The target is GTP cyclohydrolase from Lactobacillaceae.

Target sequence: MFENNRNRFATYGVIAQIPGELIDQVWSIIDNNLQGIFPLGQTLAFQLTNHNGTISYDYIQDNDVVASFDTDFPSDPGYPDLLLAYDDGENQTILLPDEANNN

Starting minibinder: GIYYFRLSFEITIRNPEPGANNPTSVRLTVRVSIRNPDDDRPLTPREIRKALRKAKRLLERALKMLNRYRDSEEYERNKRRIEKRLEKVEALLQ

The two are predicted to dock like this:
Amino acid sequence: MFENNRNRFATYGVIAQIPGELIDQVWSIIDNNLQGIFPLGQTLAFQLTNHNGTISYDYIQDNDVVASFDTDFPSDPGYPDLLLAYDDGENQTILLPDEANNN
Amino acid sequence: GIYYFRLSFEITIRNPEPGANNPTSVRLTVRVSIRNPDDDRPLTPREIRKALRKAKRLLERALKMLNRYRDSEEYERNKRRIEKRLEKVEALLQ
Repeated sequence: MFENNRNRFATYGVIAQIPGELIDQVWSIIDNNLQGIFPLGQTLAFQLTNHNGTISYDYIQDNDVVASFDTDFPSDPGYPDLLLAYDDGENQTILLPDEANNN
Repeated sequence: GIYYFRLSFEITIRNPEPGANNPTSVRLTVRVSIRNPDDDRPLTPREIRKALRKAKRLLERALKMLNRYRDSEEYERNKRRIEKRLEKVEALLQ
């Protein structure tokens, strides 16, 4: 799952709330830090936290934070608390948790 | 008898050459705990071995992550810390 040979998307809800740099960082974490180390299923969960004024991504497995990836990108209270990455086998999408329900 | 088992291990990998798409640091947490919430009995050897196998897997992943940052600050110290804890876990599994 999450091989970097598929199309990658972000929902309108994600694009509306965070800059493209943060979306790119999620993909980079998946490609350079998770792939080959962690077993990656269909859905990955990343908690966004304020770590001393900058964004940190907490990778969650089984309700536990197993790795935190610190960045230089400034935190903003308007950013979502949680991002999901979903791979349906053809397309890979960054989405908000409330967008995971097919309403 | 043993009623509660916990292993907690954390390291910080500081990336000396962060880029736009690379983290400045990676903080790895290995936390394994086991307790029977409704039971005053000691943990069985099987329950303890299950927790130790989980700890081993998580420590091995931490070492793989560290090895992607061989230029990181204190790489050899962090490697020794992980390997020392892994040796202790493996000895308990024998």

All structures and outcomes described here are predicted by computation rather than measured in a laboratory.

What happens with lysine in place of Pro23, a binder loop residue resting against the target's Phe69? The mutant ranks worse than the starting design. Lysine finds no lasting contact, and the binder's Asn21 and Thr24 lose hydrogen bonds to the target. Proline's rigid ring probably both suits the aromatic surface and steadies the loop.

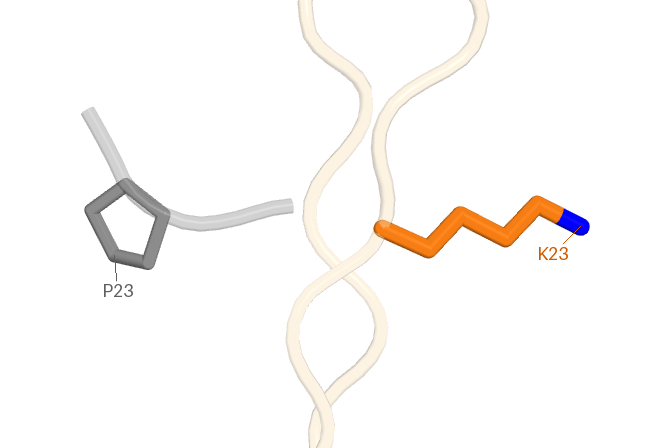
Lysine in place of Pro23, with the old binder overlaid on the new pose; close-ups show old side chains in gray, new ones in orange and target residues in blue, though none is near enough here. These views use one predicted model apiece and draw its polar contacts as dashes; the text counts only contacts that most of the models share.

How about glutamine in place of Ser25, on the binder's second strand, where backbone and side chain both hydrogen-bond to the target's Asp70? The ranking is about the same, and serine stays. Glutamine preserves these bonds, suggesting room for a longer neutral, polar side chain.

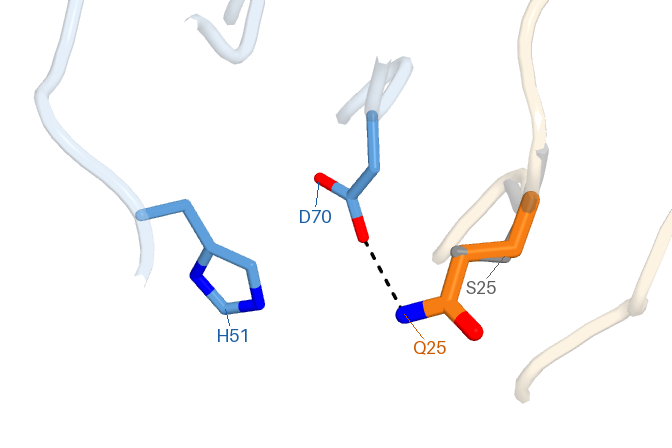
Glutamine in place of Ser25, beside the target's His51 and Asp70.

What comes of proline in place of Asn21, a binder loop residue with a backbone hydrogen bond to the target's Ser28? This mutant ranks better and becomes the current lead. Proline keeps the bond and nestles against Ser28, while the binder's Arg61 gains a hydrogen bond to the target's Gln61. A stiffer loop may fit the target's helix more readily.

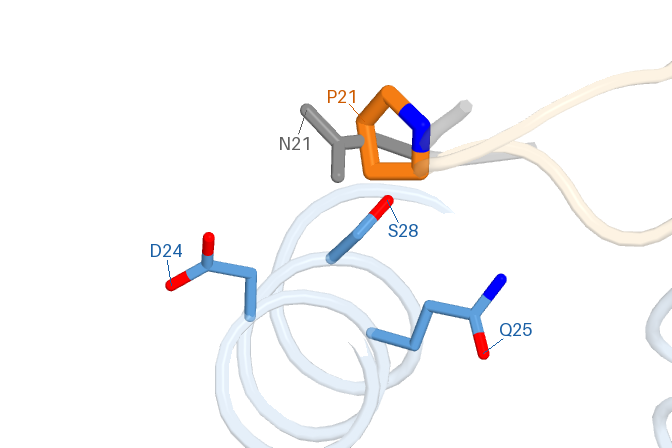
Proline in place of Asn21, near the target's Asp24, Gln25 and Ser28.

How does the binder's first helix take leucine in place of both Arg61 and Met65? Arg61 touches the target's Ile37, Phe38, Pro39 and Gln61; Met65 touches its Asn33, Ile37 and Phe69. The pair ranks worse than the current lead. Leu61 reaches only Phe38, Leu65 trades Phe69 for Phe38, and the binder's Thr29 loses its backbone bond to the target's Val66. Either change could be responsible.

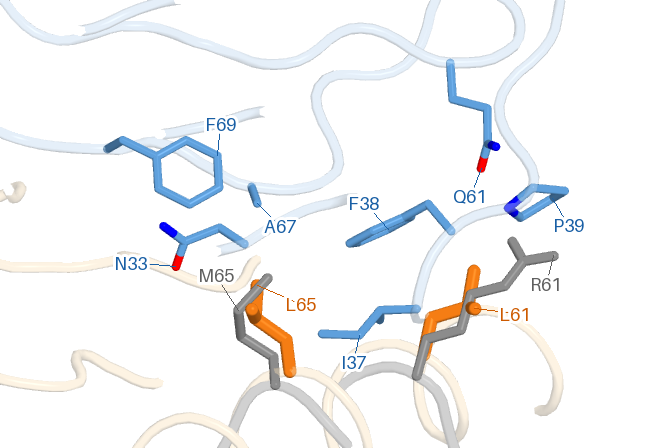
Leucine in place of Arg61 and Met65, near the target's Ile37, Phe38 and Phe69.

What about alanine in place of Val26, a binder strand residue lying against the target's Phe69? It ranks far worse. Alanine still touches Phe69, but the binder's Arg61 loses its hydrogen bond. Valine probably covers the ring more fully, and its branched shape favors a strand.

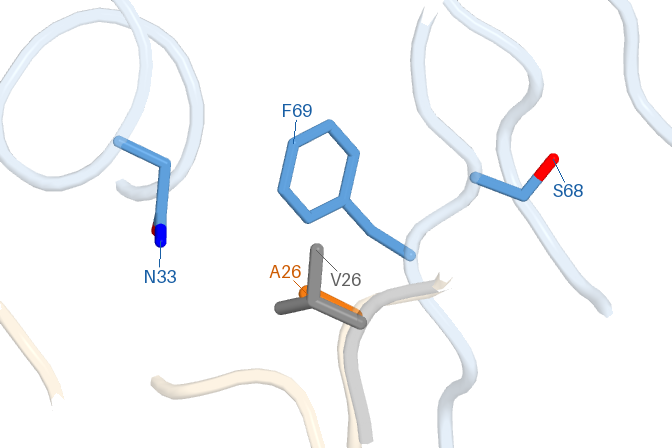
Alanine in place of Val26, with the target's Asn33, Ser68 and Phe69.

What follows from methionine in place of Arg27? This binder strand residue forms a salt bridge with the target's Asp70, hydrogen-bonds to its Ser56, pairs backbones with its Ser68 and touches its His51. The mutant ranks far worse. Methionine merely rests against Asp70, so losing both the charge pairing and the backbone bond is the likely cost.

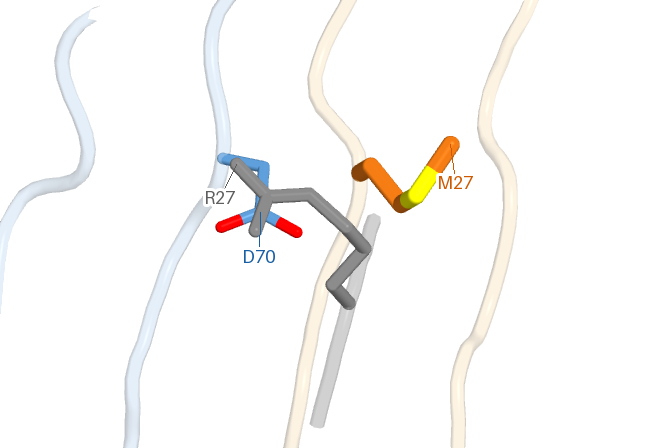
Methionine in place of Arg27, near the target's Asp70, with the old binder overlaid on the new pose.

How does the binder fare with alanine in place of Thr24 and isoleucine in place of Thr29? Thr24 hydrogen-bonds to the backbone of the target's Asp70 and touches its Thr71 and Asp72, while Thr29 pairs with its Val66. Together they rank worse. Both positions keep their backbone pairing, and isoleucine adds contact with Val66, but alanine loses threonine's other interactions. That loss is a plausible cause, though untested alone.

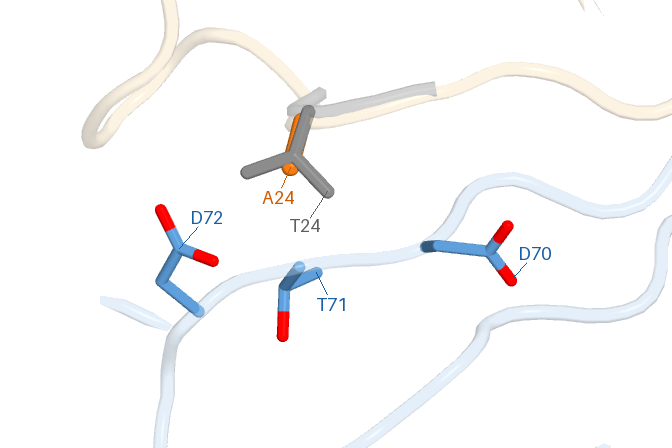
Alanine in place of Thr24, beside the target's Asp70, Thr71 and Asp72.

What if alanine in place of Val26, next to the target's Phe69, comes with glutamate in place of Lys64, a binder helix residue touching the target's Ile37? This ranks worse than the current lead, though less severely than Ala26 alone. Both contacts persist, and the binder's loop gains contacts with the target's Asp24 and Gln25. Why glutamate might soften the loss is unclear.

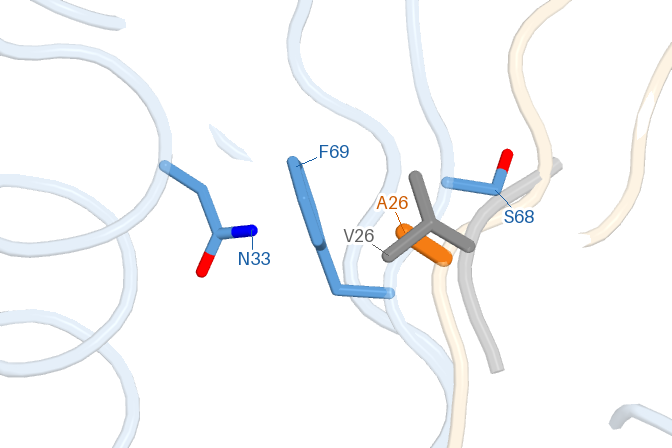
Alanine in place of Val26, near the target's Asn33, Ser68 and Phe69.

What results from valine in place of Arg61 and tyrosine in place of Arg68? On the binder's helix, both arginines touch the target's Ile37; Arg61 also reaches its Phe38, Pro39 and Gln61, and Arg68 hydrogen-bonds to its backbone at Asn32 and Gln35. The ranking is far worse. Valine meets only Phe38 and tyrosine only Asn32. Uncovering the hydrophobic Ile37 may contribute, as may valine's poor fit in helices.

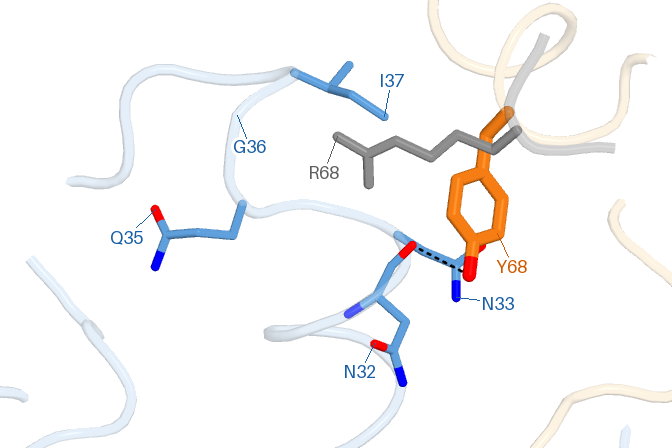
Tyrosine in place of Arg68, beside the target's Asn32, Gln35 and Ile37.

How about aspartate in place of Ser25, the binder residue hydrogen-bonded to the target's Asp70? The mutant ranks far worse. Backbone pairing survives, but the side-chain bond gives way to neighboring negative charges, and the binder's Pro21 and Thr24 each lose an interaction. Since neutral glutamine is tolerated, repulsion is the likely reason.

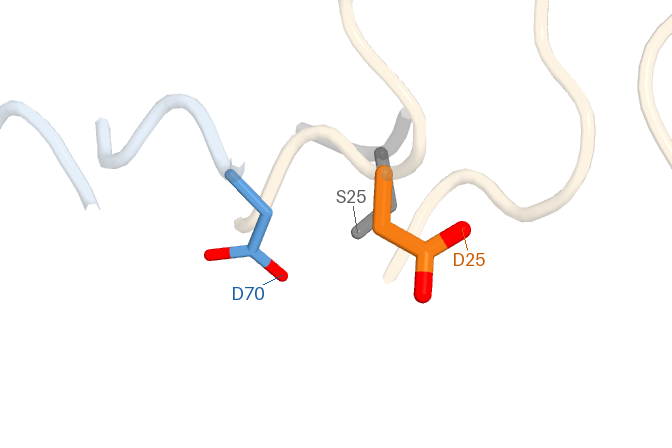
Aspartate in place of Ser25, next to the target's Asp70.

Where does the binder stand with glutamine in place of Arg61 and alanine in place of Arg68, whose arginines flank the target's Ile37 and hydrogen-bond to the target nearby? It ranks worse. Glutamine retains the target's Ile37 and Phe38 but not its Pro39 or Gln61, while alanine makes no steady contact, probably being too short. The effects cannot be separated.

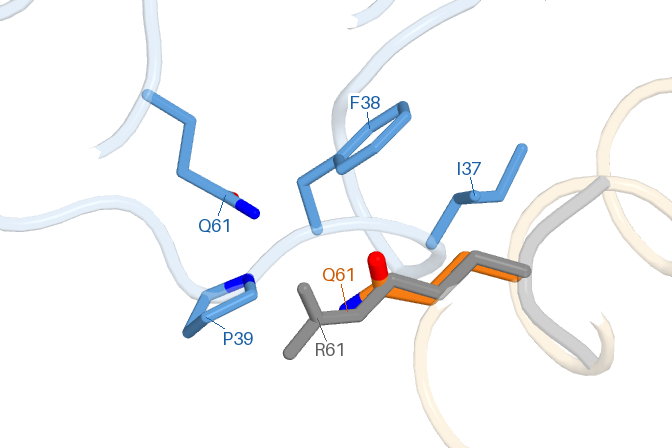
Glutamine in place of Arg61, with the target's Ile37, Phe38, Pro39 and Gln61.

What happens with tyrosine in place of both Pro21 and Arg68? The binder's proline meets the target's Ser28, and its arginine meets the target's Asn32, Gln35 and Ile37. This mutant ranks worse. Tyr21 shifts to the target's Asp24, and Tyr68 only grazes Asn32. Lost loop stiffness or lost contact with Ile37 could each explain it.

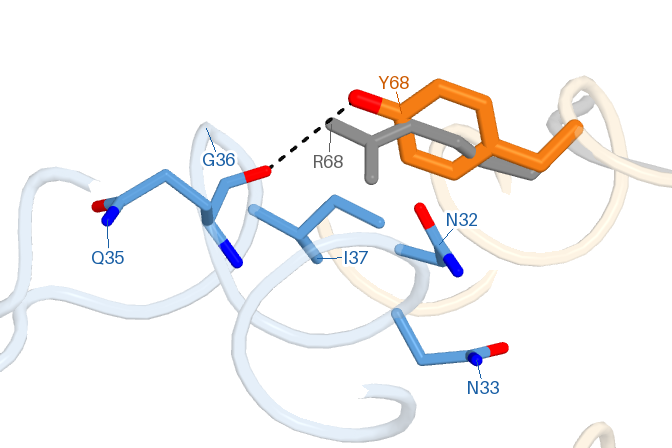
Tyrosine in place of Arg68, near the target's Asn32, Gln35 and Ile37.

What about just tyrosine in place of Arg61, the binder residue spanning the target's Ile37, Phe38, Pro39 and Gln61? It ranks about level with the current lead, which is kept. Tyrosine lies against Phe38 and Pro39 without the hydrogen bond, so neither that bond nor the positive charge appears essential.

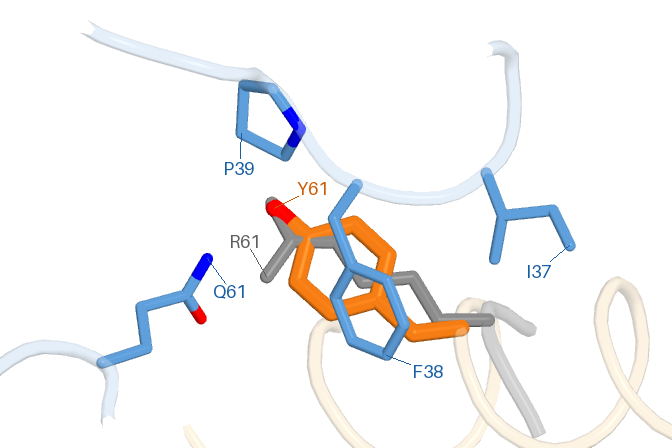
Tyrosine in place of Arg61, beside the target's Ile37, Phe38, Pro39 and Gln61.

And lysine in place of Arg61, facing those same target residues? It ranks worse. Lysine touches Ile37 and Phe38 but loses Pro39 and Gln61. Keeping the charge is evidently not enough, although the contacts offer no firm explanation.

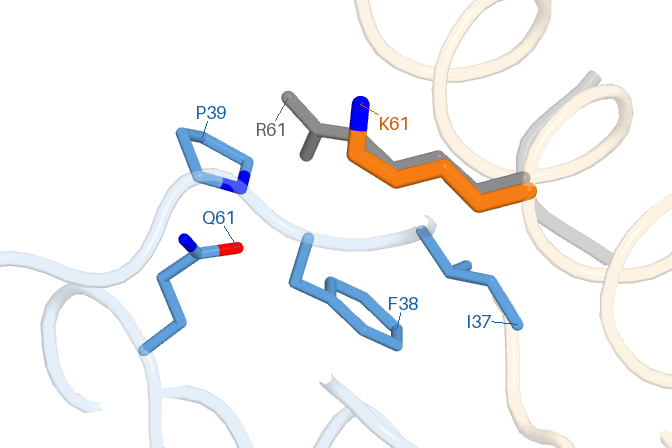
Lysine in place of Arg61, beside the target's Ile37, Phe38, Pro39 and Gln61.

How do glycine in place of Asp40 and alanine in place of Arg61 fare together? Asp40 sits in a binder loop with no lasting target contact, while Arg61 covers the patch around the target's Phe38. The mutant ranks better, and both changes enter the current lead. Alanine touches only Phe38, but the binder's Leu58 now meets the target's Val66. A small, helix-favoring residue may let the helix settle closer, though glycine could also contribute.

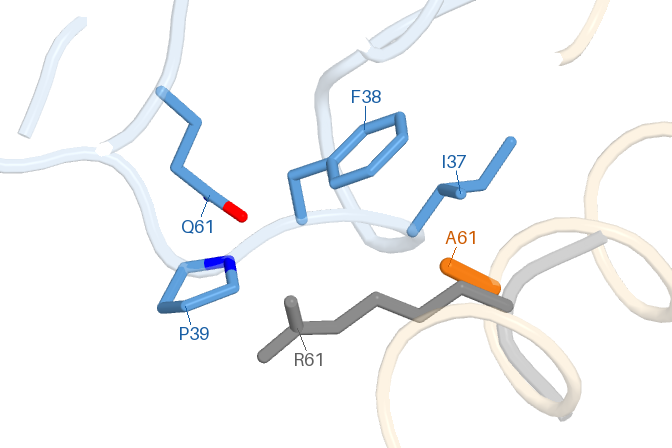
Alanine in place of Arg61, near the target's Ile37, Phe38, Pro39 and Gln61.

What comes of glutamine in place of Asn22 and lysine in place of Leu92? Asn22, in the binder's loop, brushes the target's Gln25; Leu92, in its second helix, has no steady target contact. This pair ranks better and is carried forward. Gln22 just grazes the target's Ser28, and Lys92 stays clear. The binder's Pro21 gains contact with Gln25, while its Arg27 loses the bond to the target's Ser56. These small shifts do not readily explain the gain.

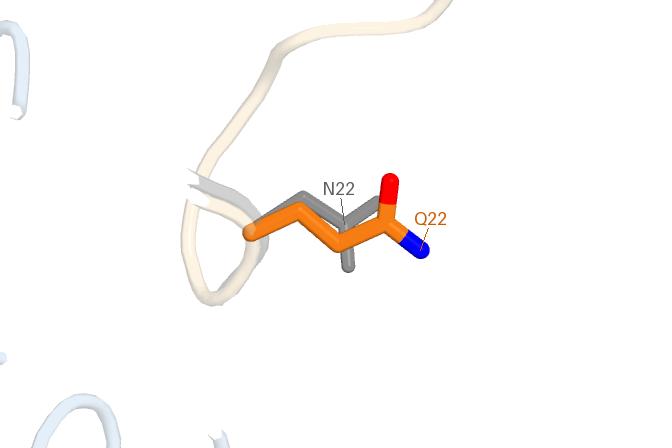
Glutamine in place of Asn22, with no target residue near enough to draw.

What about serine in place of Thr29, which pairs with the target's Val66, and glutamate in place of Arg46, a binder helix residue without lasting target contact? The ranking hardly moves, and neither change is kept. Serine maintains the pairing and glutamate stays clear of the target, suggesting that position 29 contributes mainly through its backbone.

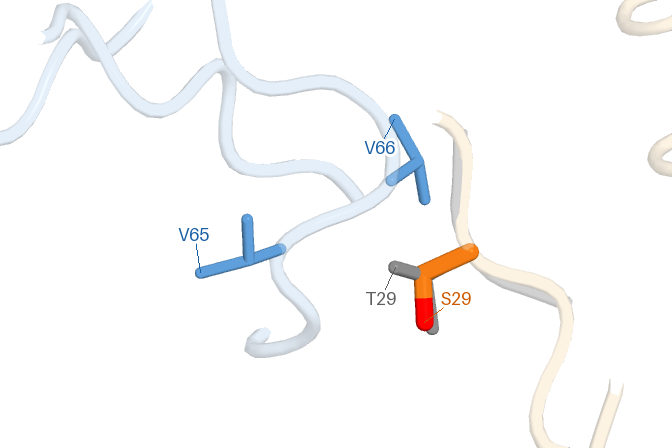
Serine in place of Thr29, beside the target's Val65 and Val66.

How does the binder respond to leucine in place of Arg27, which meets the target's Ser68 and Asp70, and valine in place of Lys64, which touches the target's Ile37? It ranks worse. The Ser68 and Ile37 contacts remain, but the salt bridge disappears, and the binder's Pro21 and Thr24 lose contacts. As with methionine, the missing charge at 27 is a likely cause, though valine may share responsibility.

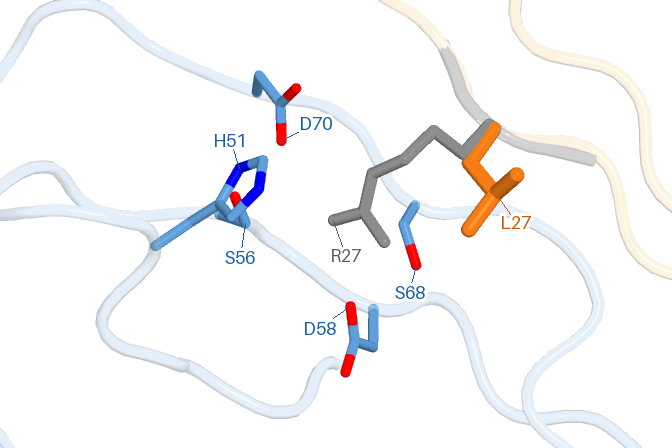
Leucine in place of Arg27, near the target's Ser68 and Asp70.

What happens with methionine in place of Arg68, the binder residue that touches the target's Ile37 and hydrogen-bonds to its Asn32 and Gln35? It ranks about the same, so arginine stays. Methionine loses those bonds but lies against the target's Asn33 and Ile37. A long, flexible side chain reaching Ile37 seems sufficient, which also fits the tyrosine and alanine mutants.

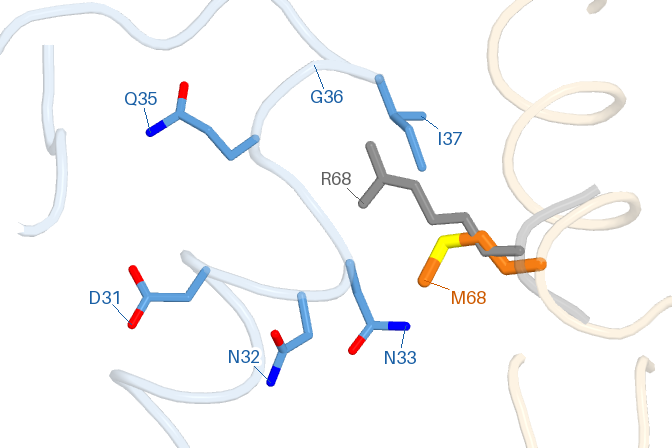
Methionine in place of Arg68, with the target's Asn32, Asn33, Gln35 and Ile37.

The best design overall carries Pro21, Gln22, Gly40, Ala61 and Lys92. It ranks far better than the start, and its interface is predicted with confidence.

Final sequence: GIYYFRLSFEITIRNPEPGAPQPTSVRLTVRVSIRNPDDGRPLTPREIRKALRKAKRLLEAALKMLNRYRDSEEYERNKRRIEKRLEKVEAKLQ

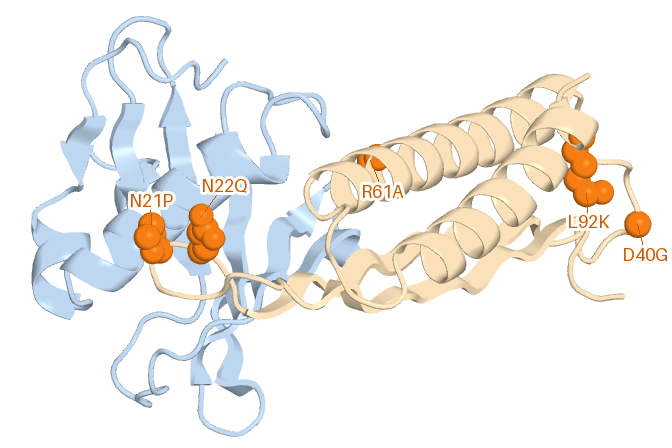
The final complex, with the target in pale blue, the binder in pale orange and the changed side chains as orange spheres.

The predictions favor a binder whose strand, from Thr24 to Thr29, pairs with the target's Val66, Ser68 and Asp70. Around Asp70, they favor threonine at binder position 24, a neutral hydrogen-bonding residue at 25 and arginine at 27. The binder's Pro23, Val26 and Met65 provide nonpolar cover for the target's Phe69, and its Pro21 fits against the target's Gln25 and Ser28.

On the binder's helix, the favored arrangement has Leu58 against the target's Val66, Lys54 in a salt bridge with its Asp64, and a long, flexible residue at 68 reaching its Ile37. Position 61, facing the target's Phe38, accepts arginine or tyrosine and does best as alanine, tested only alongside Gly40. The predictions argue against a negative charge at binder position 25, losing the positive charge at 27, shrinking Val26, and lysine at 23 or 61.